Q: A tryptophan sits among tyrosines and aliphatic side chains on the mostly helical face of this target, a lytic transglycosylase from Burkholderiales. A nanobody is set against that face.

The target sequence: MLGRWGLLLCLAALLEAAPAHAERNCWIEAGARYRIDPGLLYAIAQLESGLNPRALGRNRDGSRDVGLMQINSSHLPLLARYGIGEEQLYDPCVSIHVAAWLLAGNFQRMGHSWTAVGAYNAASPGKRSLYASKIYRQLDPQTAARLTGAIDGASSREAPQR

The starting nanobody: QVQLQESGGGLVQAGGSLRLSCAKSGRTLSIFKTGWFRQAPGKEREFVAAIWLSGGSTNYADSVKGRFTILRDKGMNTAYLQMNSLEPEDTAVYYCAAKDLAHLFAKGFGFWGQGTQVTVSS

Co-folded model of the target and the binder:
Amino acid sequence: MLGRWGLLLCLAALLEAAPAHAERNCWIEAGARYRIDPGLLYAIAQLESGLNPRALGRNRDGSRDVGLMQINSSHLPLLARYGIGEEQLYDPCVSIHVAAWLLAGNFQRMGHSWTAVGAYNAASPGKRSLYASKIYRQLDPQTAARLTGAIDGASSREAPQR
Amino acid sequence: QVQLQESGGGLVQAGGSLRLSCAKSGRTLSIFKTGWFRQAPGKEREFVAAIWLSGGSTNYADSVKGRFTILRDKGMNTAYLQMNSLEPEDTAVYYCAAKDLAHLFAKGFGFWGQGTQVTVSS
């Protein structure tokens, strides 16, 4: 009686031991650290690399887009001040944290807006709008609603010092 | 929190070898870099070696290049400092340090061990 059930339990234990992510949930941790919705970070990864931490893009200007979040090599001089080189950008969690940090910088400079999301990938207003639309389409409905509410609420025009 | 415990220090004659160990415990999965530092009496703490846990990239102080090797185990919970051709000038307290992703953009290392004494006699 226990033999067939014992085999199933053994197989279930082996399946649970197969690449269960012992890694921390870096989407949630980076999102909390930089006040960015984890779903937004995930959507960027899907669009940029198809969730491939080994992705490498080559650009016409000689720069490269590296890893899960496709961090552009133009950021390497800045990252070097923190001991982060190109090699480290292939680590999925490093890539997520760097992307969240860069996006948070966009929000600080440009306001909490879809334009700031678009600036992750593009410099011109038109390309930023296109990129933001592509990100929005990657989102599940609940995440899209949550982000739209958070962005709209964060764009209040009332100054803190009135 | 991450906790670090050094071991393997002691007394050794010049020209000898020691291997230091740094055991990591707690929330260790977010550690991406481990380093070794040392402090001789009356001197400032100085960098010795570091390793990125992903990819295994290493960096060494000029004073130890070719003599010291930083290593890690497959489980990435233990880092080692293999010290060969030891000189009396290597006498110091050796500290293990670690850096986690929450402090990726902070200066220096965020977690430190208690230190282990290495004494090299002539």
């Amino acid at each position: 009686m226990l033999g067939r059930w014992g085999l199933l339990l053994c197989l279930a234990a082996l399946l649970e031991a197969a690449p269960a992510h012992a890694e921390r949930n870096c989407w949630i941790e980076a999102g909390a650290r930089y006040r960015i919705d984890p779903g937004l970070l995930y959507a960027i990864a899907q669009l940029e690399s198809g969730l491939n931490p080994r992705a490498l893009g080559r650009n016409r200007d000689g720069s490269r887009d590296v890893g899960l979040m496709q961090i552009n090599s133009s950021h390497l001089p800045l990252l070097a001040r923190y001991g982060i080189g190109e090699e480290q950008l292939y680590d999925p969690c490093v890539s997520i944290h760097v992307a969240a940090w860069l996006l948070a910088g966009n929000f600080q400079r440009m306001g909490h807006s879809w334009t700031a999301v678009g600036a992750y990938n593009a410099a011109s207003p038109g390309k930023r709008s296109l990129y933001a639309s592509k990100i929005y389409r990657q989102l599940d409905p609940q995440t899209a609603a949550r982000l739209t509410g958070a962005i709209d609420g964060a764009s209040s025009r009332e100054a803190p010092q009135r | 929190q991450v906790q670090l415990q050094e071991s393997g220090g002691g007394l050794v004659q010049a020209g000898g070898s020691l291997r230091l160990s740094c055991a990591k415990s707690g929330r260790t999965l977010s550690i991406f870099k481990t380093g070794w530092f040392r402090q001789a009496p009356g001197k400032e703490r100085e960098f010795v070696a570091a390793i990125w846990l992903s990819g295994g990239s290493t960096n060494y102080a000029d004073s130890v290049k070719g003599r010291f090797t930083i290593l890690r185990d497959k489980g990435m919970n233990t880092a080692y400092l293999q010290m060969n051709s030891l000189e009396p000038e290597d006498t110091a307290v050796y500290y293990c340090a670690a850096k986690d992703l929450a402090h990726l953009f902070a200066k220096g290392f965020g977690f430190w061990g208690q230190g282990t004494q290495v004494t090299v006699s002539s």

What kind of evidence is there?

A: Every structure and change in binding here is a model's prediction rather than an observation. Numbering runs sequentially along each chain, without an antibody scheme, and mutations are always in the nanobody.

Q: Round one makes L101Y, A102T and F105I in CDR3. What happens?

A: Leu101 lies against the target's Cys93, Val94 and His97, and Ala102 makes a backbone hydrogen bond to its Arg33. Phe105 sits among the target's Tyr34, Leu79, Tyr82, Ile84, Val98 and Trp101. Predicted binding is about unchanged, so the starting design remains the current lead. Tyr101 adds contact with the target's Arg24 and a hydrogen bond to Asp91, Thr102 keeps the backbone bond, and Ile105 reaches only Tyr82 and Trp101. Gains and losses may cancel.

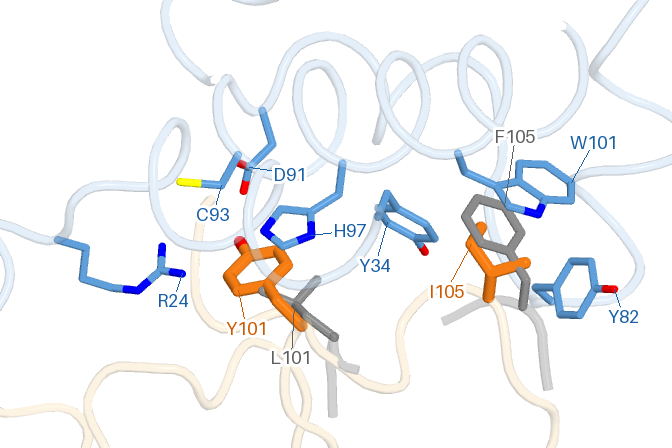
F105I and L101Y near the target's Tyr82, Asp91 and Trp101, with old side chains gray, new ones orange and target residues blue. Dashes in these pictures mark polar contacts in a single prediction; the text goes by what most predictions agree on, which may be fewer bonds.

Q: What about W52I in CDR2?

A: Trp52 rests on the target's Ile84 and Gln88. The mutation is predicted to boost binding greatly and gives the new current lead. Ile52 touches the target's Gly83 and Gln88, while the nanobody's Phe32 now meets Ile84, Gln88 and Val94. Removing the bulky indole probably lets that ring settle onto the target.

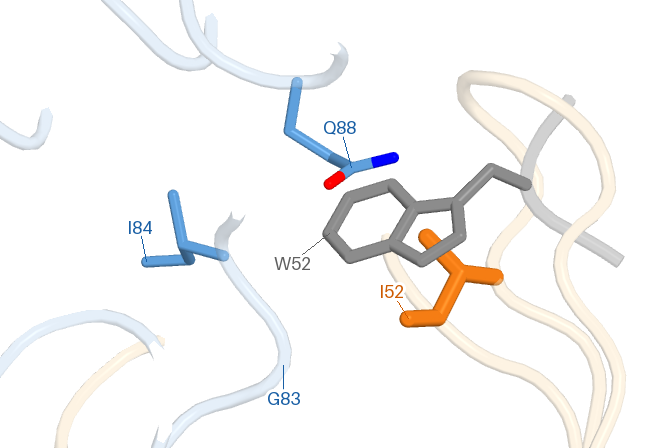
W52I beside the target's Gly83, Ile84 and Gln88.

Q: And I52V, S54N and F105W together?

A: Ile52 has the contacts just described, Ser54 touches the target's Asp91 and makes a backbone hydrogen bond to its Gln88, and Phe105 occupies the hydrophobic patch. The variant is a far poorer predicted binder and is dropped. It has no reliable pose. Tryptophan may crowd the patch, but any of the three could be responsible.

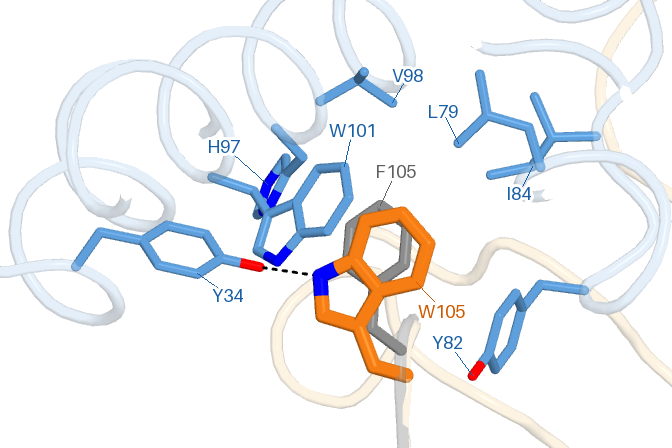
F105W with the target's Tyr34, Tyr82 and Trp101.

Q: What does A102L do alone?

A: Ala102 offers only its backbone bond to the target's Arg33. Predicted binding hardly moves, and the current lead stays. Leu102 keeps that bond and touches the target's Glu29, and the backbone of Leu101 bonds to its His97. Extra contacts evidently need not bring a gain.

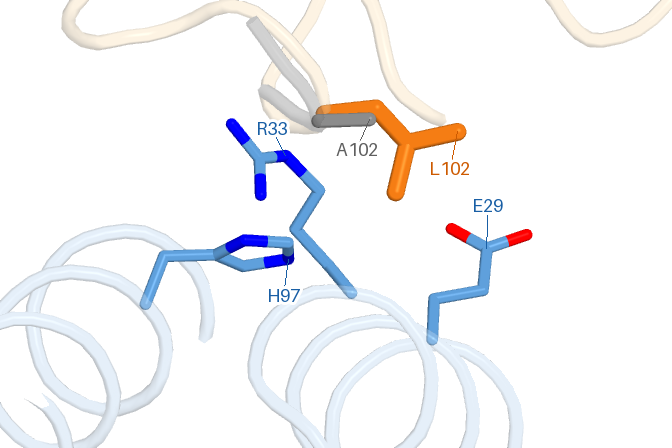
A102L near the target's Glu29, Arg33 and His97.

Q: How do L29S and S30R in CDR1 fare with L53F in CDR2?

A: None of the three old residues holds a steady target contact in the current lead. The combination is predicted to strengthen binding and is carried forward. Ser29 hydrogen-bonds to the target's Glu29, Arg30 forms a salt bridge with its Asp91, and Ser54 gains a hydrogen bond to Asp91. Phe53 has no lasting contact. Pairing with these acids plausibly outweighs the loss of a salt bridge between the nanobody's Arg27 and Glu29, though no mutation is isolated.

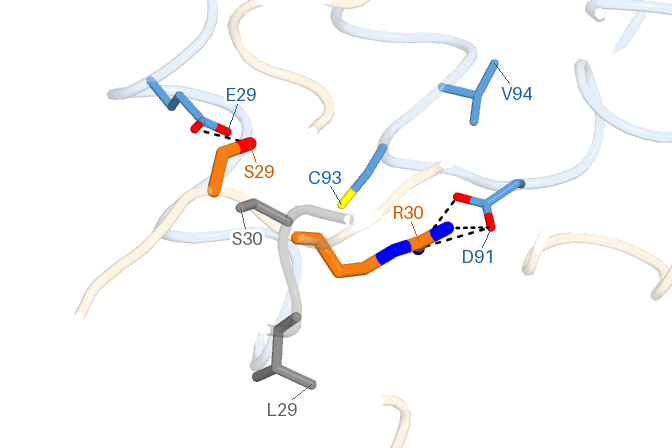
S30R and L29S with the target's Glu29 and Asp91.

Q: What comes of S54R, S57N and L104F?

A: Ser54 bonds to the target's Gln88 and Asp91, Ser57 grazes its Glu87 and Gln88, and Leu104 leans on its Ile84. These mutations are predicted to weaken binding sharply and are discarded. No dependable pose emerges. All three side chains grow, so crowding is one possible cause.

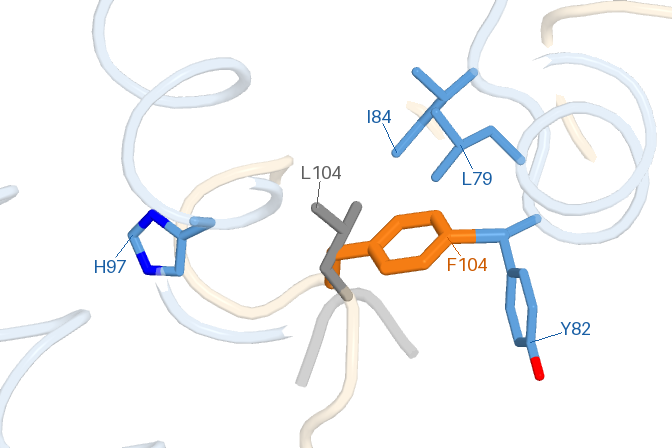
L104F near the target's Tyr82, Ile84 and His97.

Q: And F32V, L101N and A102W?

A: Phe32 covers the target's Gly83, Ile84, Gln88 and Val94, Leu101 touches its Cys93 and His97, and Ala102 bonds to its Arg33. The result is a much poorer predicted binder, so the current lead holds. The model cannot place it with confidence. Shrinking Phe32 and making position 101 polar may both cost hydrophobic packing.

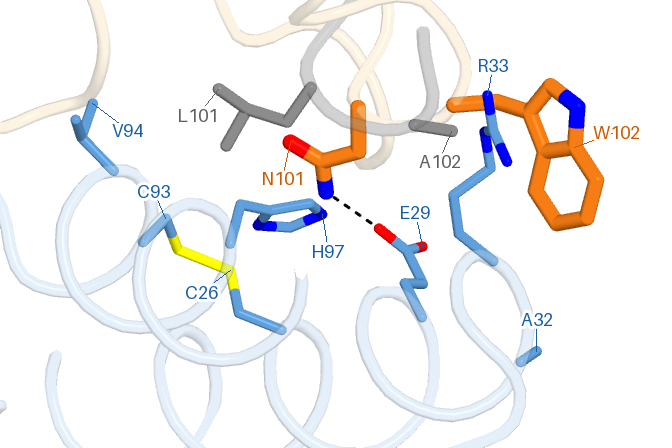
L101N and A102W near the target's Arg33, Cys93 and His97.

Q: What if F32V comes with S54H and G55S?

A: Phe32 and Ser54 flank the target's Gln88, and Gly55 just brushes its Glu87. Binding is predicted to diminish greatly, and the variant is set aside. Its pose is also uncertain. The shared F32V casts suspicion on losing the ring, although histidine could be too large at position 54.

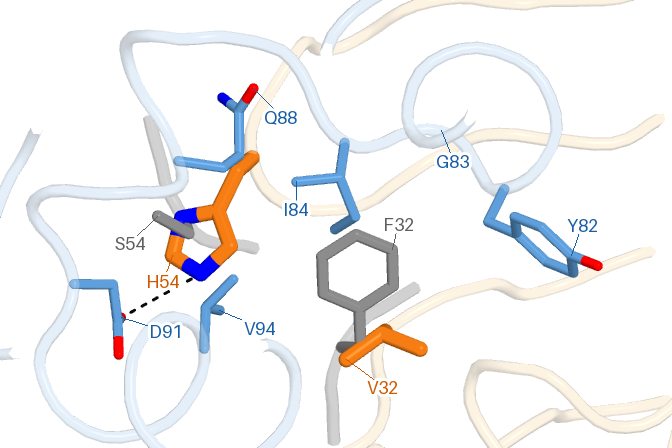
S54H and F32V around the target's Ile84, Gln88 and Asp91.

Q: Where do R30F, A102H and F105I take things?

A: Arg30 pairs with the target's Asp91, Ala102 bonds to its Arg33, and Phe105 spans the hydrophobic patch. This is a poorer predicted binder and is not kept. Phe30 trades the salt bridge for contact with the target's Cys26 and Glu29, His102 adds packing on Arg33, and Ile105 again reaches only Tyr82 and Trp101. Since round one tolerates F105I in different company, the lost salt bridge is a reasonable suspect.

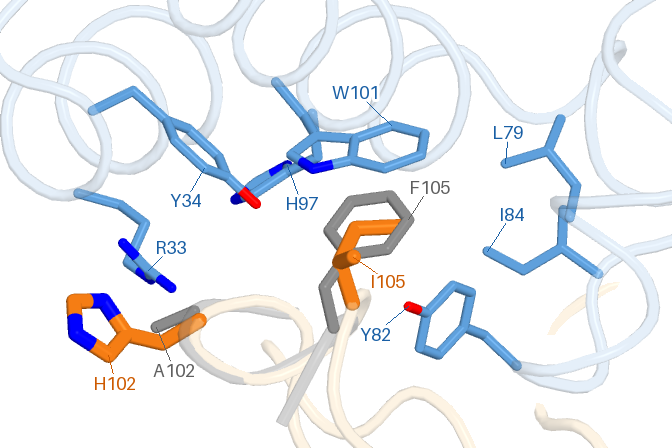
F105I and A102H with the target's Arg33, Tyr82 and Trp101.

Q: How about S29R, R30K and F105Y?

A: Ser29 and Arg30 engage the target's Glu29 and Asp91, while Phe105 lies against its Trp101 and neighbors. The set is predicted to weaken binding severely, leaving the current lead in place. Without a trustworthy pose, the cause is unclear. Lysine keeps the charge but has a shorter reach, and tyrosine brings a hydroxyl into greasy surroundings.

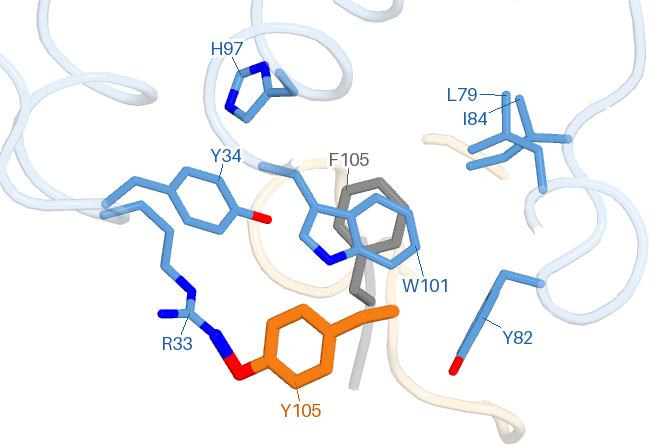
F105Y among the target's Tyr34, Tyr82 and Trp101.

Q: What follows from F32N, L101G and F105L?

A: The old residues pack against the target's Ile84, His97 and Trp101 respectively, among others. The variant, a far poorer predicted binder, is abandoned. No convincing complex forms, perhaps because so much hydrophobic surface disappears at once.

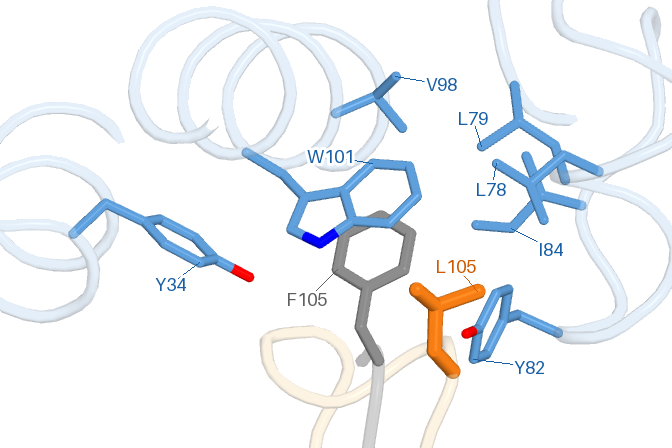
F105L near the target's Leu79, Tyr82 and Trp101, with the variant laid onto the earlier design's pose.

Q: And F32Y by itself?

A: Phe32 lies across the target's Gly83, Ile84, Gln88 and Val94. Predicted binding stays about level, so phenylalanine is retained. Tyr32 keeps Gln88 and Val94 and hydrogen-bonds to the backbone of Gly83, but loses Ile84, while the nanobody's Ile52 loses Gly83. The new bond seems to offset the lost packing.

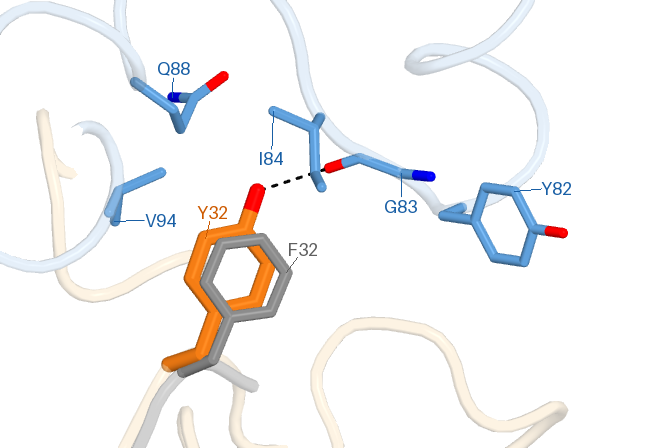
F32Y beside the target's Gly83, Ile84, Gln88 and Val94.

Q: What do T28G, S54A and D100T bring?

A: Thr28 and Asp100 have no persistent target contacts, whereas Ser54 bonds to the target's Gln88 and Asp91. The variant is a better predicted binder and becomes the current lead. Ala54 keeps the backbone bond to Gln88 and the packing on Asp91, losing the hydrogen bond to that acid. Gly28 and Thr100 make no steady contact. The contacts do not explain the gain, and a change in loop shape or charge is only a guess.

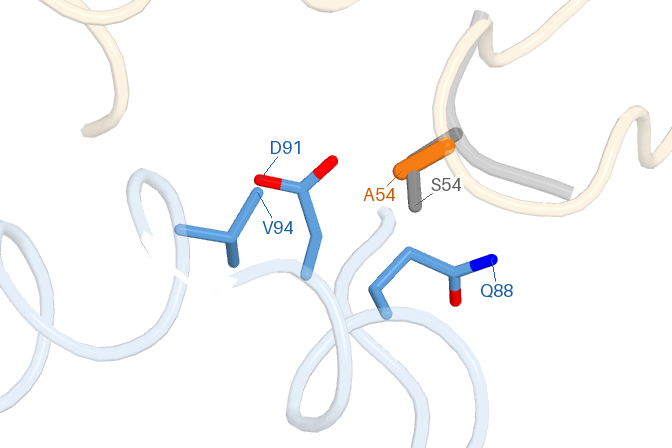
S54A near the target's Gln88, Asp91 and Val94.

Q: How does the design respond to F32L, G55N and F105R?

A: Both phenylalanines press on the target's Ile84 and nearby residues, and Gly55 skims its Glu87. The mutations are predicted to diminish binding drastically and are not adopted. The pose is unresolved. Burying arginine in a hydrophobic patch is likely costly, and the ring at position 32 is gone too.

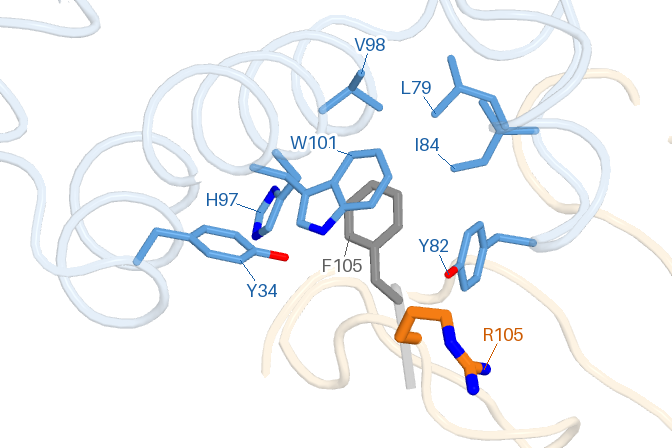
F105R among the target's Tyr82, Val98 and Trp101, with the variant laid onto the earlier design's pose.

Q: What about S57G, L101D and L104M?

A: Ser57 lightly touches the target's Glu87 and Gln88, Leu101 rests on its Cys93 and His97, and Leu104 on its Ile84. Binding is predicted to weaken greatly, so the current lead stands. Asp101 loses that packing and sits near the target's Glu29, where like charges probably repel. Gly57 barely reaches Gln88, and the nanobody's Phe32 loses Gly83 and Gln88. Met104 adds the target's Val94 and His97, apparently without compensating.

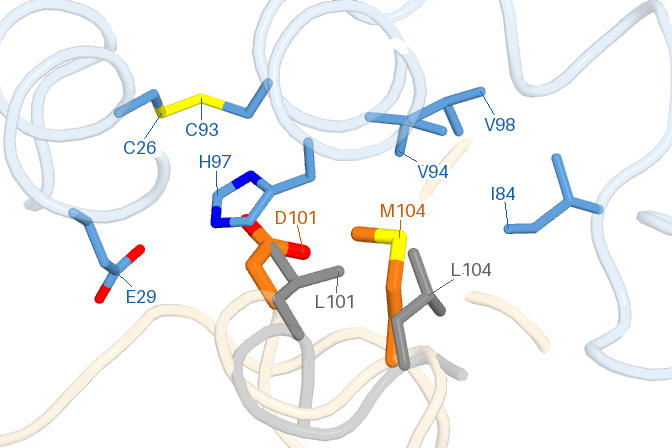
L104M and L101D near the target's Glu29, Val94 and His97.

Q: And A102L, L104I and K107L?

A: Ala102 bonds to the target's Arg33, Leu104 touches its Ile84, and Lys107 has no stable contact. Together the mutations are predicted to boost binding, and they are kept. Leu102 retains the backbone bond and packs on the target's Glu29 and Arg33, Ile104 covers Ile84 and Val94, and Leu107 meets Arg81 and Tyr82. The nanobody's Lys99 also bonds to the backbone of Tyr82, and the backbone of Leu101 to His97. Broader hydrophobic coverage probably helps. A102L alone is neutral in round four, which points to the other two or the combination.

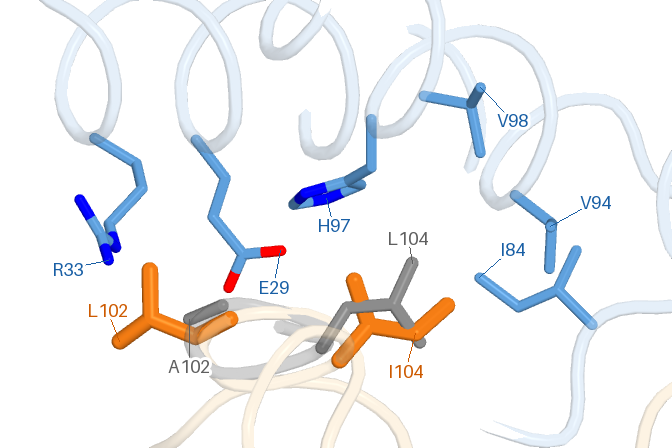
L104I and A102L with the target's Glu29, Arg33, Ile84 and Val94.

Q: Which design is best overall?

A: That last one, a far better predicted binder than the start, with a confidently modelled interface. It carries T28G, L29S, S30R, W52I, L53F, S54A, D100T, A102L, L104I and K107L.

Its sequence: QVQLQESGGGLVQAGGSLRLSCAKSGRGSRIFKTGWFRQAPGKEREFVAAIIFAGGSTNYADSVKGRFTILRDKGMNTAYLQMNSLEPEDTAVYYCAAKTLLHIFALGFGFWGQGTQVTVSS

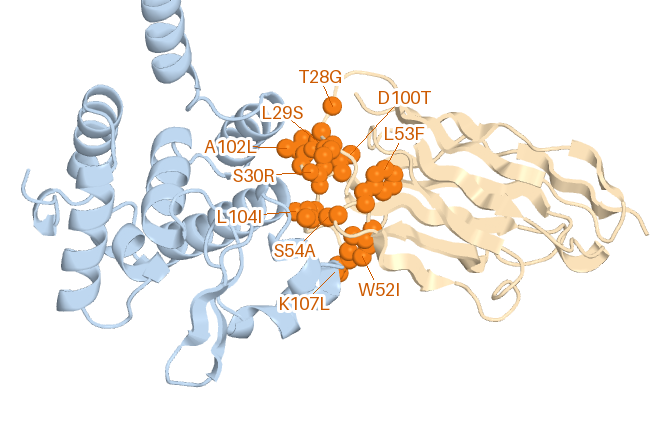
The whole final complex, with the target pale blue, the nanobody pale orange and side chains that differ from the start as orange spheres.

Q: What does this target want from a binder?

A: The predictions favor hydrophobic packing around the target's Tyr82, Ile84, Val94 and Trp101. On the nanobody, that means phenylalanine at 105, phenylalanine or tyrosine at 32, isoleucine rather than tryptophan at 52, and aliphatic side chains at 101, 104 and 107. At the rim, they favor Ser29 and Arg30 facing the target's Glu29 and Asp91, a small residue at 54, and backbone bonds to the target's Arg33, Gln88 and His97.

They disfavor an acid at 101, losing the ring at 32, enlarging 54, and a polar or bulkier side chain at 105. Those warnings all come from combined mutations, so they are less certain than the predicted benefit of W52I.